# Antibody loop swaps against a Carnobacterium DUF4318 protein

The chemical problem at this site is to cover greasy side chains while satisfying the polar groups among them. The target, a DUF4318 domain-containing protein from Carnobacterium, offers leucines and phenylalanines on its strands, bordered by loops that mix hydrophobic, polar and charged residues. Every structure here is a model, and every gain, loss or tie is a computed estimate rather than a measurement.

Target sequence: MKKGFLIDLVDTIPNNPTDDFICRLIEKQCNRDNEKVVFIQREKPIRFCLNDQITYEATLTLTNRAGQLVFCKEI

Starting antibody Fv: VH: QVQLVQSGAEVKKPGASVKVSCKVSGYTSNFYMTHWVRQAPGKGLEWMGGFITLLRSAIYAQKFQGRVTMTEDTSTDTAYMELSSLRSEDTAVYYCATQRLGRGGKHALDPWGQGTLVTVSS VL: QSVVTQPPSVSAAPGQKVTISCSGSSSIIDDNYVSWYQQLPGTAPKLLIYDDDNRPSGIPDRFSGSKSGTSATLGITGLQTGDEADYYCGTSIIPLMTAVFGGGTKLTVL

Co-folded model of the target and the binder:
């Protein structure tokens, strides 16, 4: 079963954020948590490797409803 | 350890409103969702909606849109579900349940409150 | 549109194995996370399986979950009389941050 998680930095996400904004948000959370992030692709489909171990693909959820969340799913 | 404690049973007349509380304790982070699920006597579980604490936003099941309001008082870590224009069909046990969001969370409802019986009768 | 279907009831003798199915559309089952809940009479539901096939701490390994295509399955081996309960599957619909439950399955242990 592939793991997934939501980015908790929700209060700064603009409507229709750019791919670069999403990548910087992921970097900000990883830096806060002392986790290494290396991007494989910084444009959709956004993909990154966390701690030289697991690769994730990032997507947006809740777009146009109660706010926006970034979901990172293991690939 | 996370615990959910709900307010006590309620008896209401048709047309009234009910507000059920759910005290959420034991989270070290406020990145979680409080879900509300009801169960009519002898029936299955029915998802009503939920509230995402960090977004200060509720998401409602379509069936309840317009009749339900879900809120949270962050000073007391208490979630509320208010259902208006009650009908006899709203007689049910109402549960709160939480889902930790972010890293280490489960995509599931765990734990659950003990349930609050709401009886709607004339 | 989307309904999550479970058999209304299943039964077996102590020591036997049962499976309980949970089916729906691809957008409900295949694309999302399935969880299973046990509800003993007069009690709140209790999480048995999350993220398709993971057991939370304290759930014995005779409970298992799996998912293939648009169908998820709860397996229970070594049935005990204490397993007599209602069982629900649920899905977490990530794009919408919503959830859907199956109709429930009554397990009788004869």
């Amino acid at each position: 079963m592939k793991k997934g998680f939501l980015i908790d930095l929700v209060d700064t996400i603009p409507n229709n954020p750019t791919d670069d904004f999403i990548c910087r948000l992921i970097e900000k959370q990883c830096n806060r948590d002392n986790e290494k992030v290396v991007f494989i692709q910084r444009e959709k489909p956004i993909r990154f490797c966390l701690n030289d171990q697991i690769t994730y693909e990032a997507t947006l959820t809740l777009t146009n409803r109660a706010g926006q969340l970034v979901f990172c799913k293991e690939i | 350890q996370v615990q959910l404690v709900q307010s006590g049973a309620e008896v209401k007349k048709p047309g009234a409103s009910v507000k059920v509380s759910c005290k959420v304790s034991g989270y070290t982070s406020n990145f979680y969702m409080t879900h509300w699920v009801r169960q009519a006597p002898g029936k299955g579980l029915e998802w009503m909606g939920g509230f995402i604490t960090l977004l200060r936003s509720a998401i409602y099941a379509q069936k309840f849109q317009g009749r339900v309001t879900m809120t949270e008082d962050t000073s007391t870590d208490t979630a509320y579900m208010e259902l208006s224009s009650l009908r006899s069909e709203d007689t049910a046990v109402y549960y709160c349940a939480t889902q930790r969001l972010g890293r280490g969370g489960k995509h599931a409802l765990d734990p659950w409150g003990q349930g609050t019986l709401v009886t709607v009768s004339s | 549109q989307s309904v999550v279907t479970q058999p209304p009831s299943v039964s077996a003798a102590p020591g036997q194995k049962v499976t309980i199915s949970c089916s729906g559309s691809s957008s409900i089952i295949d694309d999302n996370y399935v969880s299973w809940y046990q509800q003993l009479p007069g009690t709140a539901p209790k999480l048995l399986i999350y993220d398709d096939d993971n057991r939370p701490s304290g759930i014995p390994d005779r409970f298992s979950g799996s998912k293939s295509g648009t169908s998820a399955t709860l397996g229970i081996t070594g049935l005990q009389t204490g397993d007599e309960a209602d069982y629900y599957c649920g899905t977490s619909i990530i794009p919408l941050m919503t959830a859907v439950f199956g109709g429930g399955t009554k397990l009788t242990v004869l």

Numbering runs sequentially along each chain. Antibody residues are marked VH or VL, and unmarked residues belong to the target. Each trial is compared with the template, the best design so far.

At the start, VH F31, VH L101 and VL M97 gather around the target's L6. The VH CDR2 loop reaches V10, L62, A66 and L69, while VL Y33 and VL I94 meet F71. VH R103 forms a salt bridge with E35.

Trial 1. The VL M97F variant is a drop, predicted to bind the target worse. In the template, this CDR3 methionine lies against L6, L62 and L69. With phenylalanine, no reliable pose emerges. Both side chains are hydrophobic, so the likely difficulty is shape: methionine can bend among the leucines, while a rigid ring cannot.

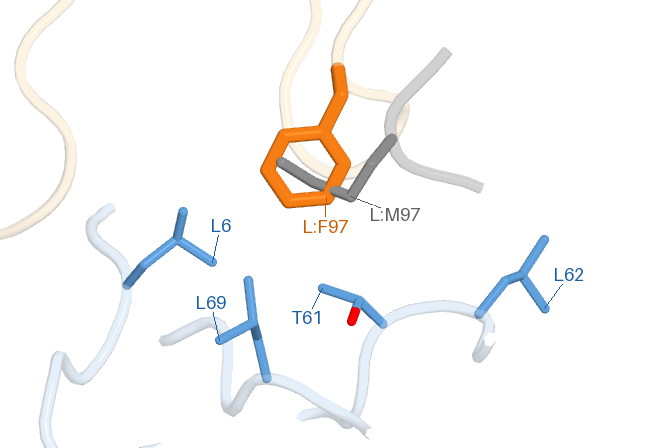
VL M97F near target L6, T61, L62 and L69, with the old side chain gray, the new one orange and target residues blue, as in all close-ups. These views use one predicted model apiece and draw its polar contacts as dashes; the description keeps to bonds found in a majority of the models.

Trial 2. Against the template, VH G102S with VL I94T likely loses on binding. VH G102 grazes F5 and L6, whereas the serine holds no lasting contact. VL T94 still meets F71, but offers it less hydrocarbon than isoleucine does. New hydrogen bonds link VL Y33 to the K3 backbone and the VL P95 backbone to T61, while VL Y33 leaves F71 and VH H107 leaves G4. The polar gains may not repay the lost packing, though neither swap is tested alone.

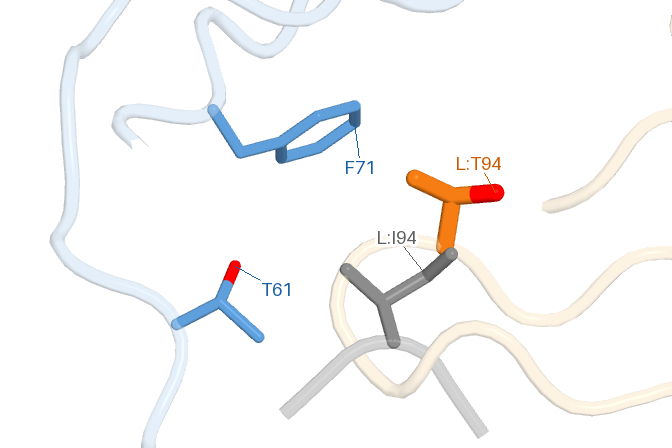
VL I94T beside target T61 and F71.

Trial 3. VH F31L with VL D53T greatly weakens predicted binding. The VH F31 ring in CDR1 spans L6, I7, D8 and L69, while VL D53 only brushes M1. The variant cannot be placed on the target with confidence. Losing the broad aromatic face is the more plausible cause, but the VL swap may contribute.

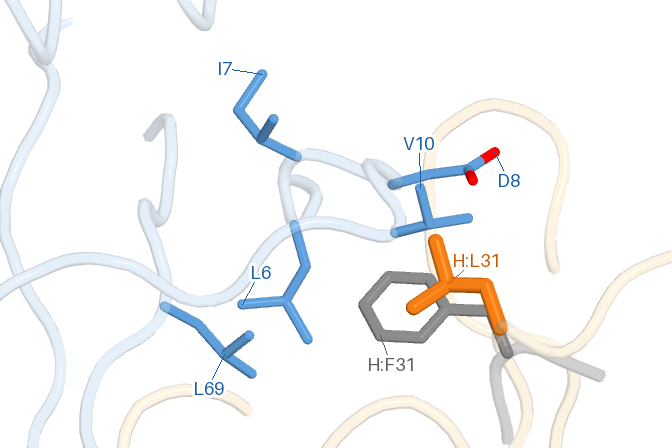
VH F31L with target L6, I7, D8, V10 and L69.

Trial 4. The VH S57Y and VL P95S variant is a keeper, predicted to bind better. VH S57 touches A66 and hydrogen-bonds to its backbone; the tyrosine instead rests against L62. VL P95 makes a backbone-to-backbone hydrogen bond with L62, and the serine's listed bond runs from its backbone to T61. Elsewhere, VH F31 trades L6 and I7 for L9, VH L54 picks up L9 and D11, and VH L55 leaves V10. A ring covering leucine and a more pliable VL CDR3 could each help. Both swaps enter the template.

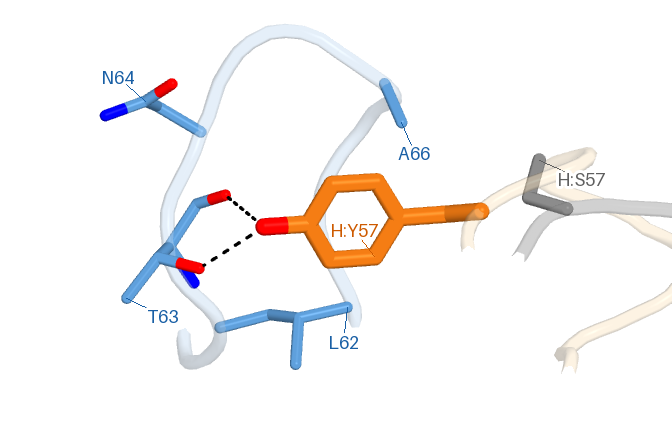
VH S57Y beside target L62, T63, N64 and A66.

Trial 5. Against the new template, VH L54W likely loses on binding by a wide margin. The CDR2 leucine fits against L9 and D11 in a target loop, and tryptophan yields no trustworthy complex. Its double ring is probably too bulky for this spot.

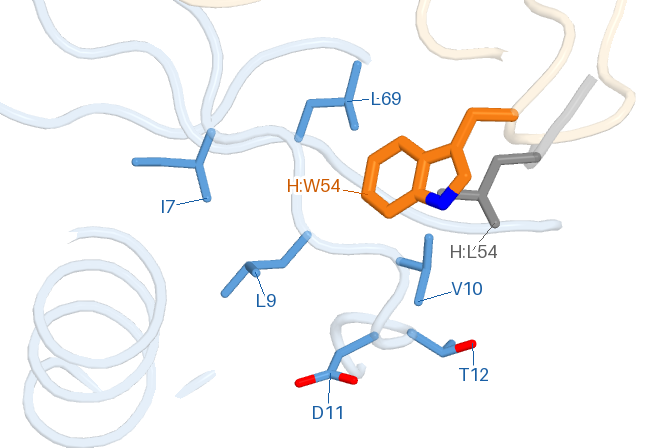
VH L54W with target I7, L9, V10, D11, T12 and L69.

Trial 6. VH Y57A with VL I94V weakens modelled binding. The alanine touches A66 in place of the tyrosine's L62. The valine keeps F71 and gains a backbone hydrogen bond to T61, but lacks the isoleucine's contact with L6. VH F31 slips from L9 back to L6 and I7, and VH L54 exchanges L9 and D11 for D8. Both swaps remove nonpolar surface, which may explain the loss.

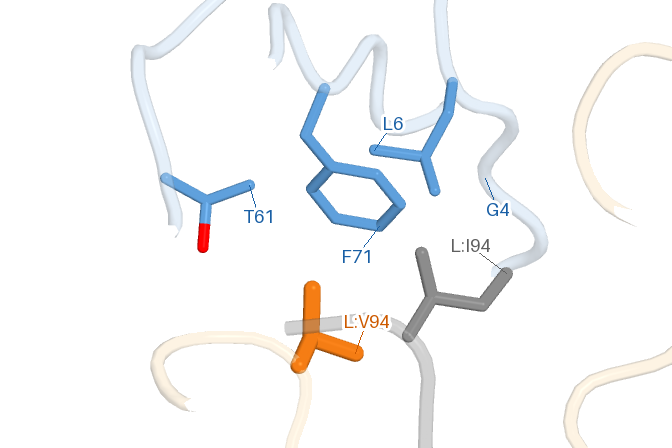
VL I94V with target G4, L6, T61 and F71.

Trial 7. The VH I52Q and VL N32S variant is a drop, predicted to bind far worse. VH I52 sits at the fringe of L62 and L69, and VL N32 has no persistent target contact. The variant finds no convincing pose. Such faint contacts do not explain so large a loss, though an amide may be unwelcome beside the leucines, or either swap may disturb its loop.

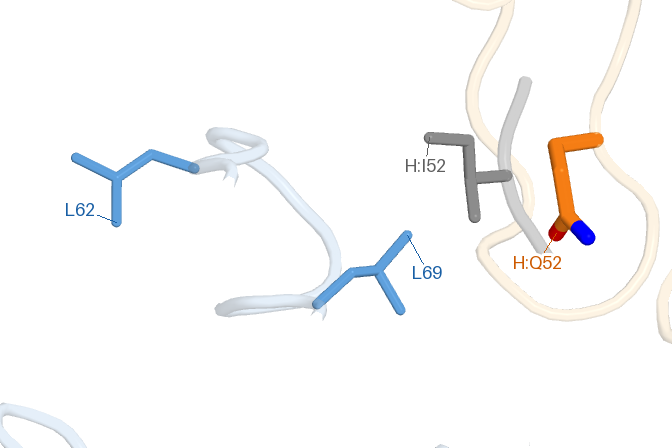
VH I52Q near target L62 and L69.

Trial 8. Against the template, VH F31L with VH Y57F likely loses heavily on binding. VH F31 now covers D8, L9 and L69, and VH Y57 covers L62. After the swaps, the binding position is uncertain. VH F31L also appears in trial 3, which makes it the stronger suspect and leaves the value of the tyrosine hydroxyl unsettled.

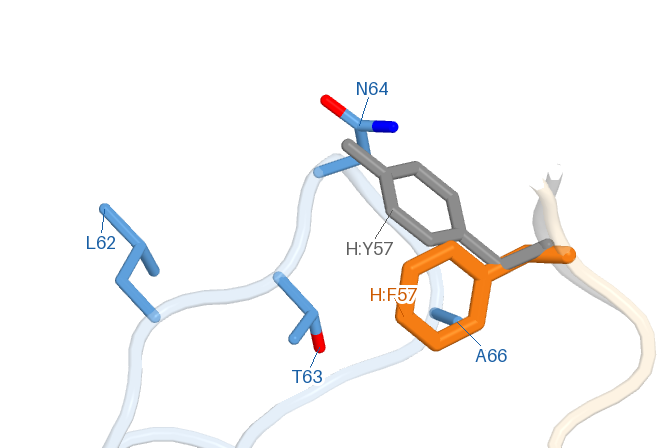
VH Y57F beside target L62, T63, N64 and A66.

Trial 9. VH L101Y with VL M97E sharply weakens predicted binding. VH L101 leans on L6, and VL M97 on L6, L62 and L69; the variant has no dependable pose. Glutamate would bring a charge among leucines, where shedding water is costly, and tyrosine could crowd L6. Either might be enough.

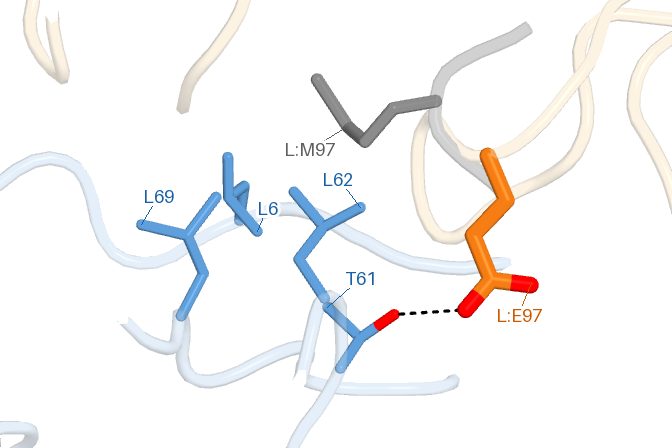
VL M97E near target L6, T61, L62 and L69.

Trial 10. The VH Y57D and VH I59H variant is a drop, expected to bind much worse. Both original side chains lie against L62, and their replacements give no credible complex. A leucine offers nothing to a carboxylate and no hydrogen-bond partner to histidine, so making both neighbours polar plausibly spoils this patch.

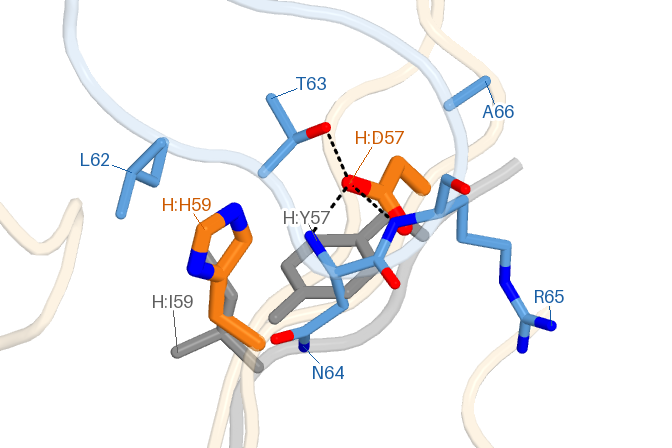
VH Y57D and VH I59H with target L62, T63, N64, R65 and A66.

Trial 11. Against the template, VH F31V with VH H107T likely loses on binding, again by a large margin. VH F31 covers D8, L9 and L69, whereas VH H107 only skims G4 and F5. No reliable pose remains. Valine, like leucine, may be too small to replace the ring, although this swap too comes with a partner.

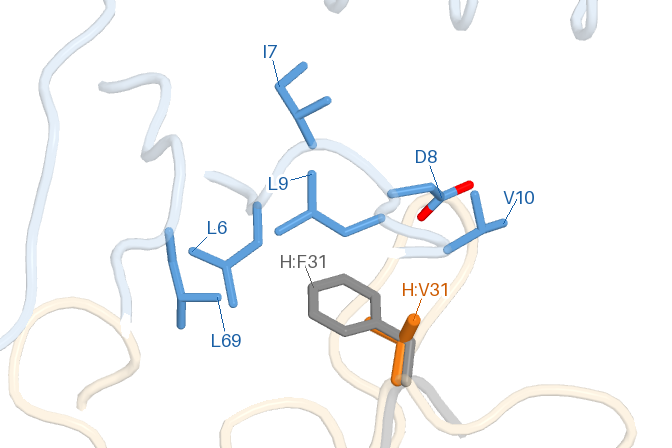
VH F31V laid onto the template's pose, with target L6, I7, D8, L9, V10 and L69.

Trial 12. VH G104R with VL P56A strengthens predicted binding. Neither position holds a steady target contact before or after. VH L54 gains V10, while VH Y57 loses L62, and VL I94 and VL M97 lose L6. These contacts do not explain the gain; an indirect effect on loop shape is possible. Both swaps are carried forward.

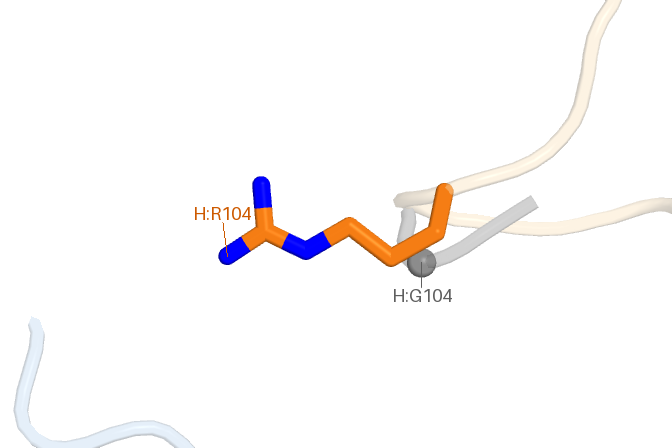
VH G104R, with no target residue close enough to be drawn.

Trial 13. The VH L54I variant gives no gain and no loss in predicted binding. Isoleucine meets L9, V10 and D11 just as leucine does, while VH F31 adds I7 and VL D52 adds M1. Taken with the tryptophan result, this suggests that size matters here more than branching. The template keeps leucine.

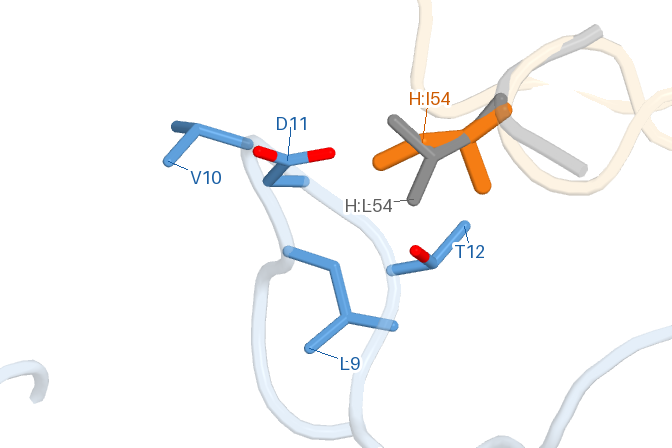
VH L54I against target L9, V10, D11 and T12.

Trial 14. Against the template, VL L96N likely wins on binding. The leucine only grazes L62, and the asparagine lightly touches T61 and L62. The clearer changes lie elsewhere: VH L54 reaches T12, VH Y57 regains L62, and VL D52 hydrogen-bonds to the M1 backbone. A small polar residue at this edge may let the whole Fv settle more closely. The swap joins the template.

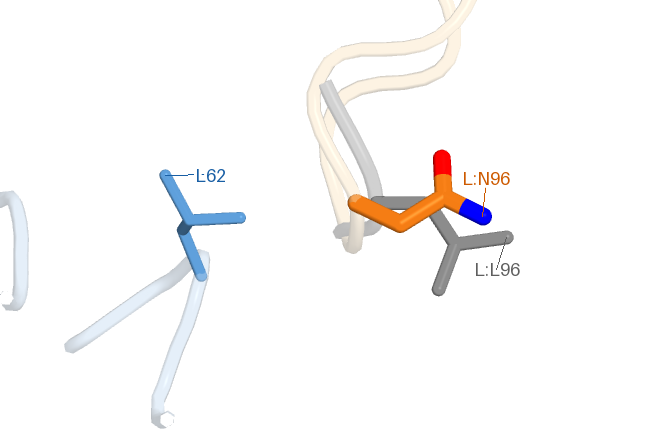
VL L96N near target L62.

Trial 15. VL D30I with VL M97F greatly weakens modelled binding. VL position 30 only brushes M1 with either side chain. VL M97 lies against L62 and L69, whereas the phenylalanine meets L6, T63 and L69, and the pose shifts. VH R104 gains a salt bridge with E35 and VL Y33 reaches K3, but VH F31 loses L9 and L69, and VH L54 loses L9. As trial 1 also suggests, the ring may fit poorly, here perhaps prying VH from its hydrophobic contacts.

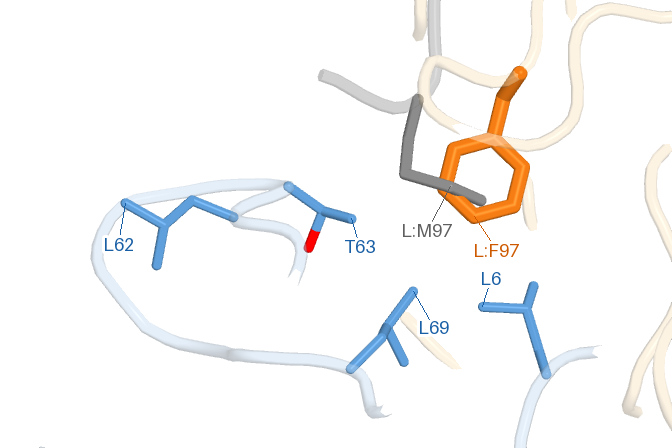
VL M97F with target L6, L62, T63 and L69.

Trial 16. The VH I59T and VL D31P variant shows neither gain nor loss in computed binding. Threonine gives up the isoleucine's contact with L62, and proline loses the aspartate's faint touch on M1. VH L54 also leaves T12, and VL Y33 loses M1 and its hydrogen bond to the K2 backbone. These contacts appear dispensable, unless something unseen offsets their loss. The template stays as it is.

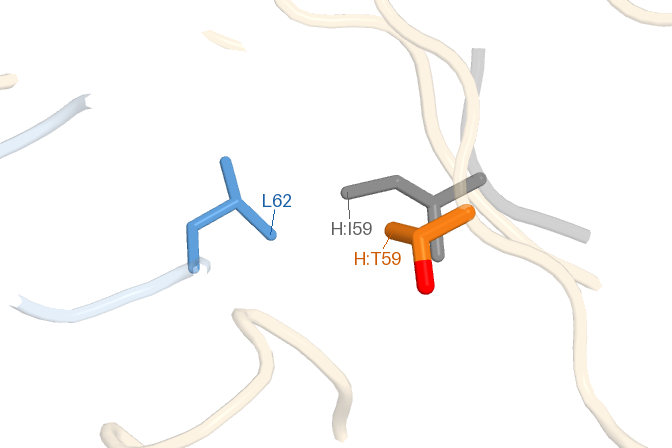
VH I59T near target L62.

Trial 17. Against the template, VH L55W likely loses a great deal of binding. The leucine sits against T12 and G67, which lie in separate target loops. With tryptophan, the complex has no well-defined pose. As at VH position 54, the large ring probably lacks room.

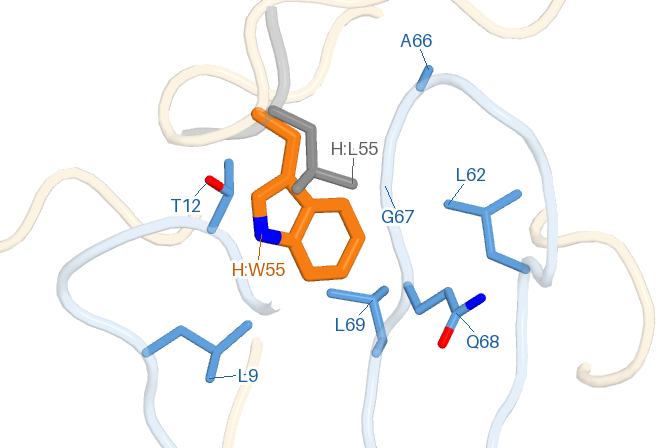
VH L55W laid onto the template's pose, with target L9, T12, L62, A66, G67, Q68 and L69.

The best design overall comes from trial 14 and carries VH S57Y, VH G104R, VL P56A, VL P95S and VL L96N. It is predicted to bind far better than the start, with a confidently modelled interface.

Final Fv: VH: QVQLVQSGAEVKKPGASVKVSCKVSGYTSNFYMTHWVRQAPGKGLEWMGGFITLLRYAIYAQKFQGRVTMTEDTSTDTAYMELSSLRSEDTAVYYCATQRLGRRGKHALDPWGQGTLVTVSS VL: QSVVTQPPSVSAAPGQKVTISCSGSSSIIDDNYVSWYQQLPGTAPKLLIYDDDNRASGIPDRFSGSKSGTSATLGITGLQTGDEADYYCGTSIISNMTAVFGGGTKLTVL

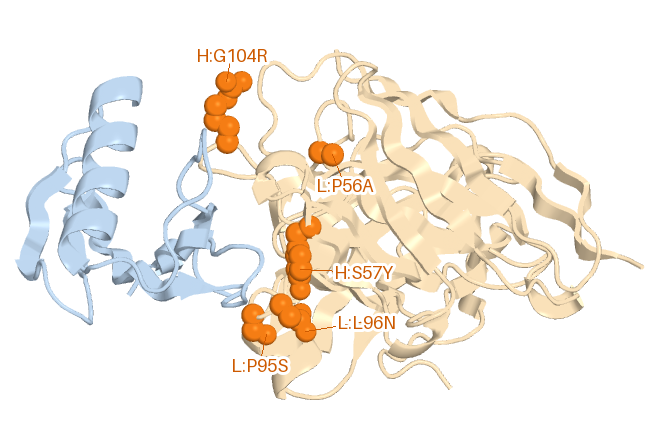
The whole final complex, with the target pale blue, the binder pale orange and side chains that differ from the start as orange spheres.

The predictions favor closely fitted hydrophobic cover for the target's L6, L9, L62, L69 and F71. They support phenylalanine at VH 31 over D8, L9 and L69, flexible methionine at VL 97 against L62 and L69, and leucine or isoleucine at VH 54 along L9 to T12. Leucine suits VH 55 beside T12 and G67. Tyrosine at VH 57 covers L62, N64 and A66, leucine at VH 101 meets L6, and isoleucine at VL 94 meets F71. The evidence for VH 31, VH 57, VH 101 and VL 94 comes only from paired swaps.

Around this core, the models favor polar partners. VH R103 pairs with E35 and hydrogen-bonds through its backbone to L6 and D8. VL Y33, VL D52 and VH H107 hydrogen-bond to the backbone of the target's N-terminal stretch, and the backbone of VL I94 and VL S95 engages T61, with VL S95 also reaching L62. Asparagine is preferred to leucine at VL 96.

The predictions argue against tryptophan at VH 54 or VH 55 and phenylalanine at VL 97. With less certainty, they also disfavor shrinking VH F31, placing charge against the target's leucines, and giving up hydrophobic packing for an extra hydrogen bond or salt bridge.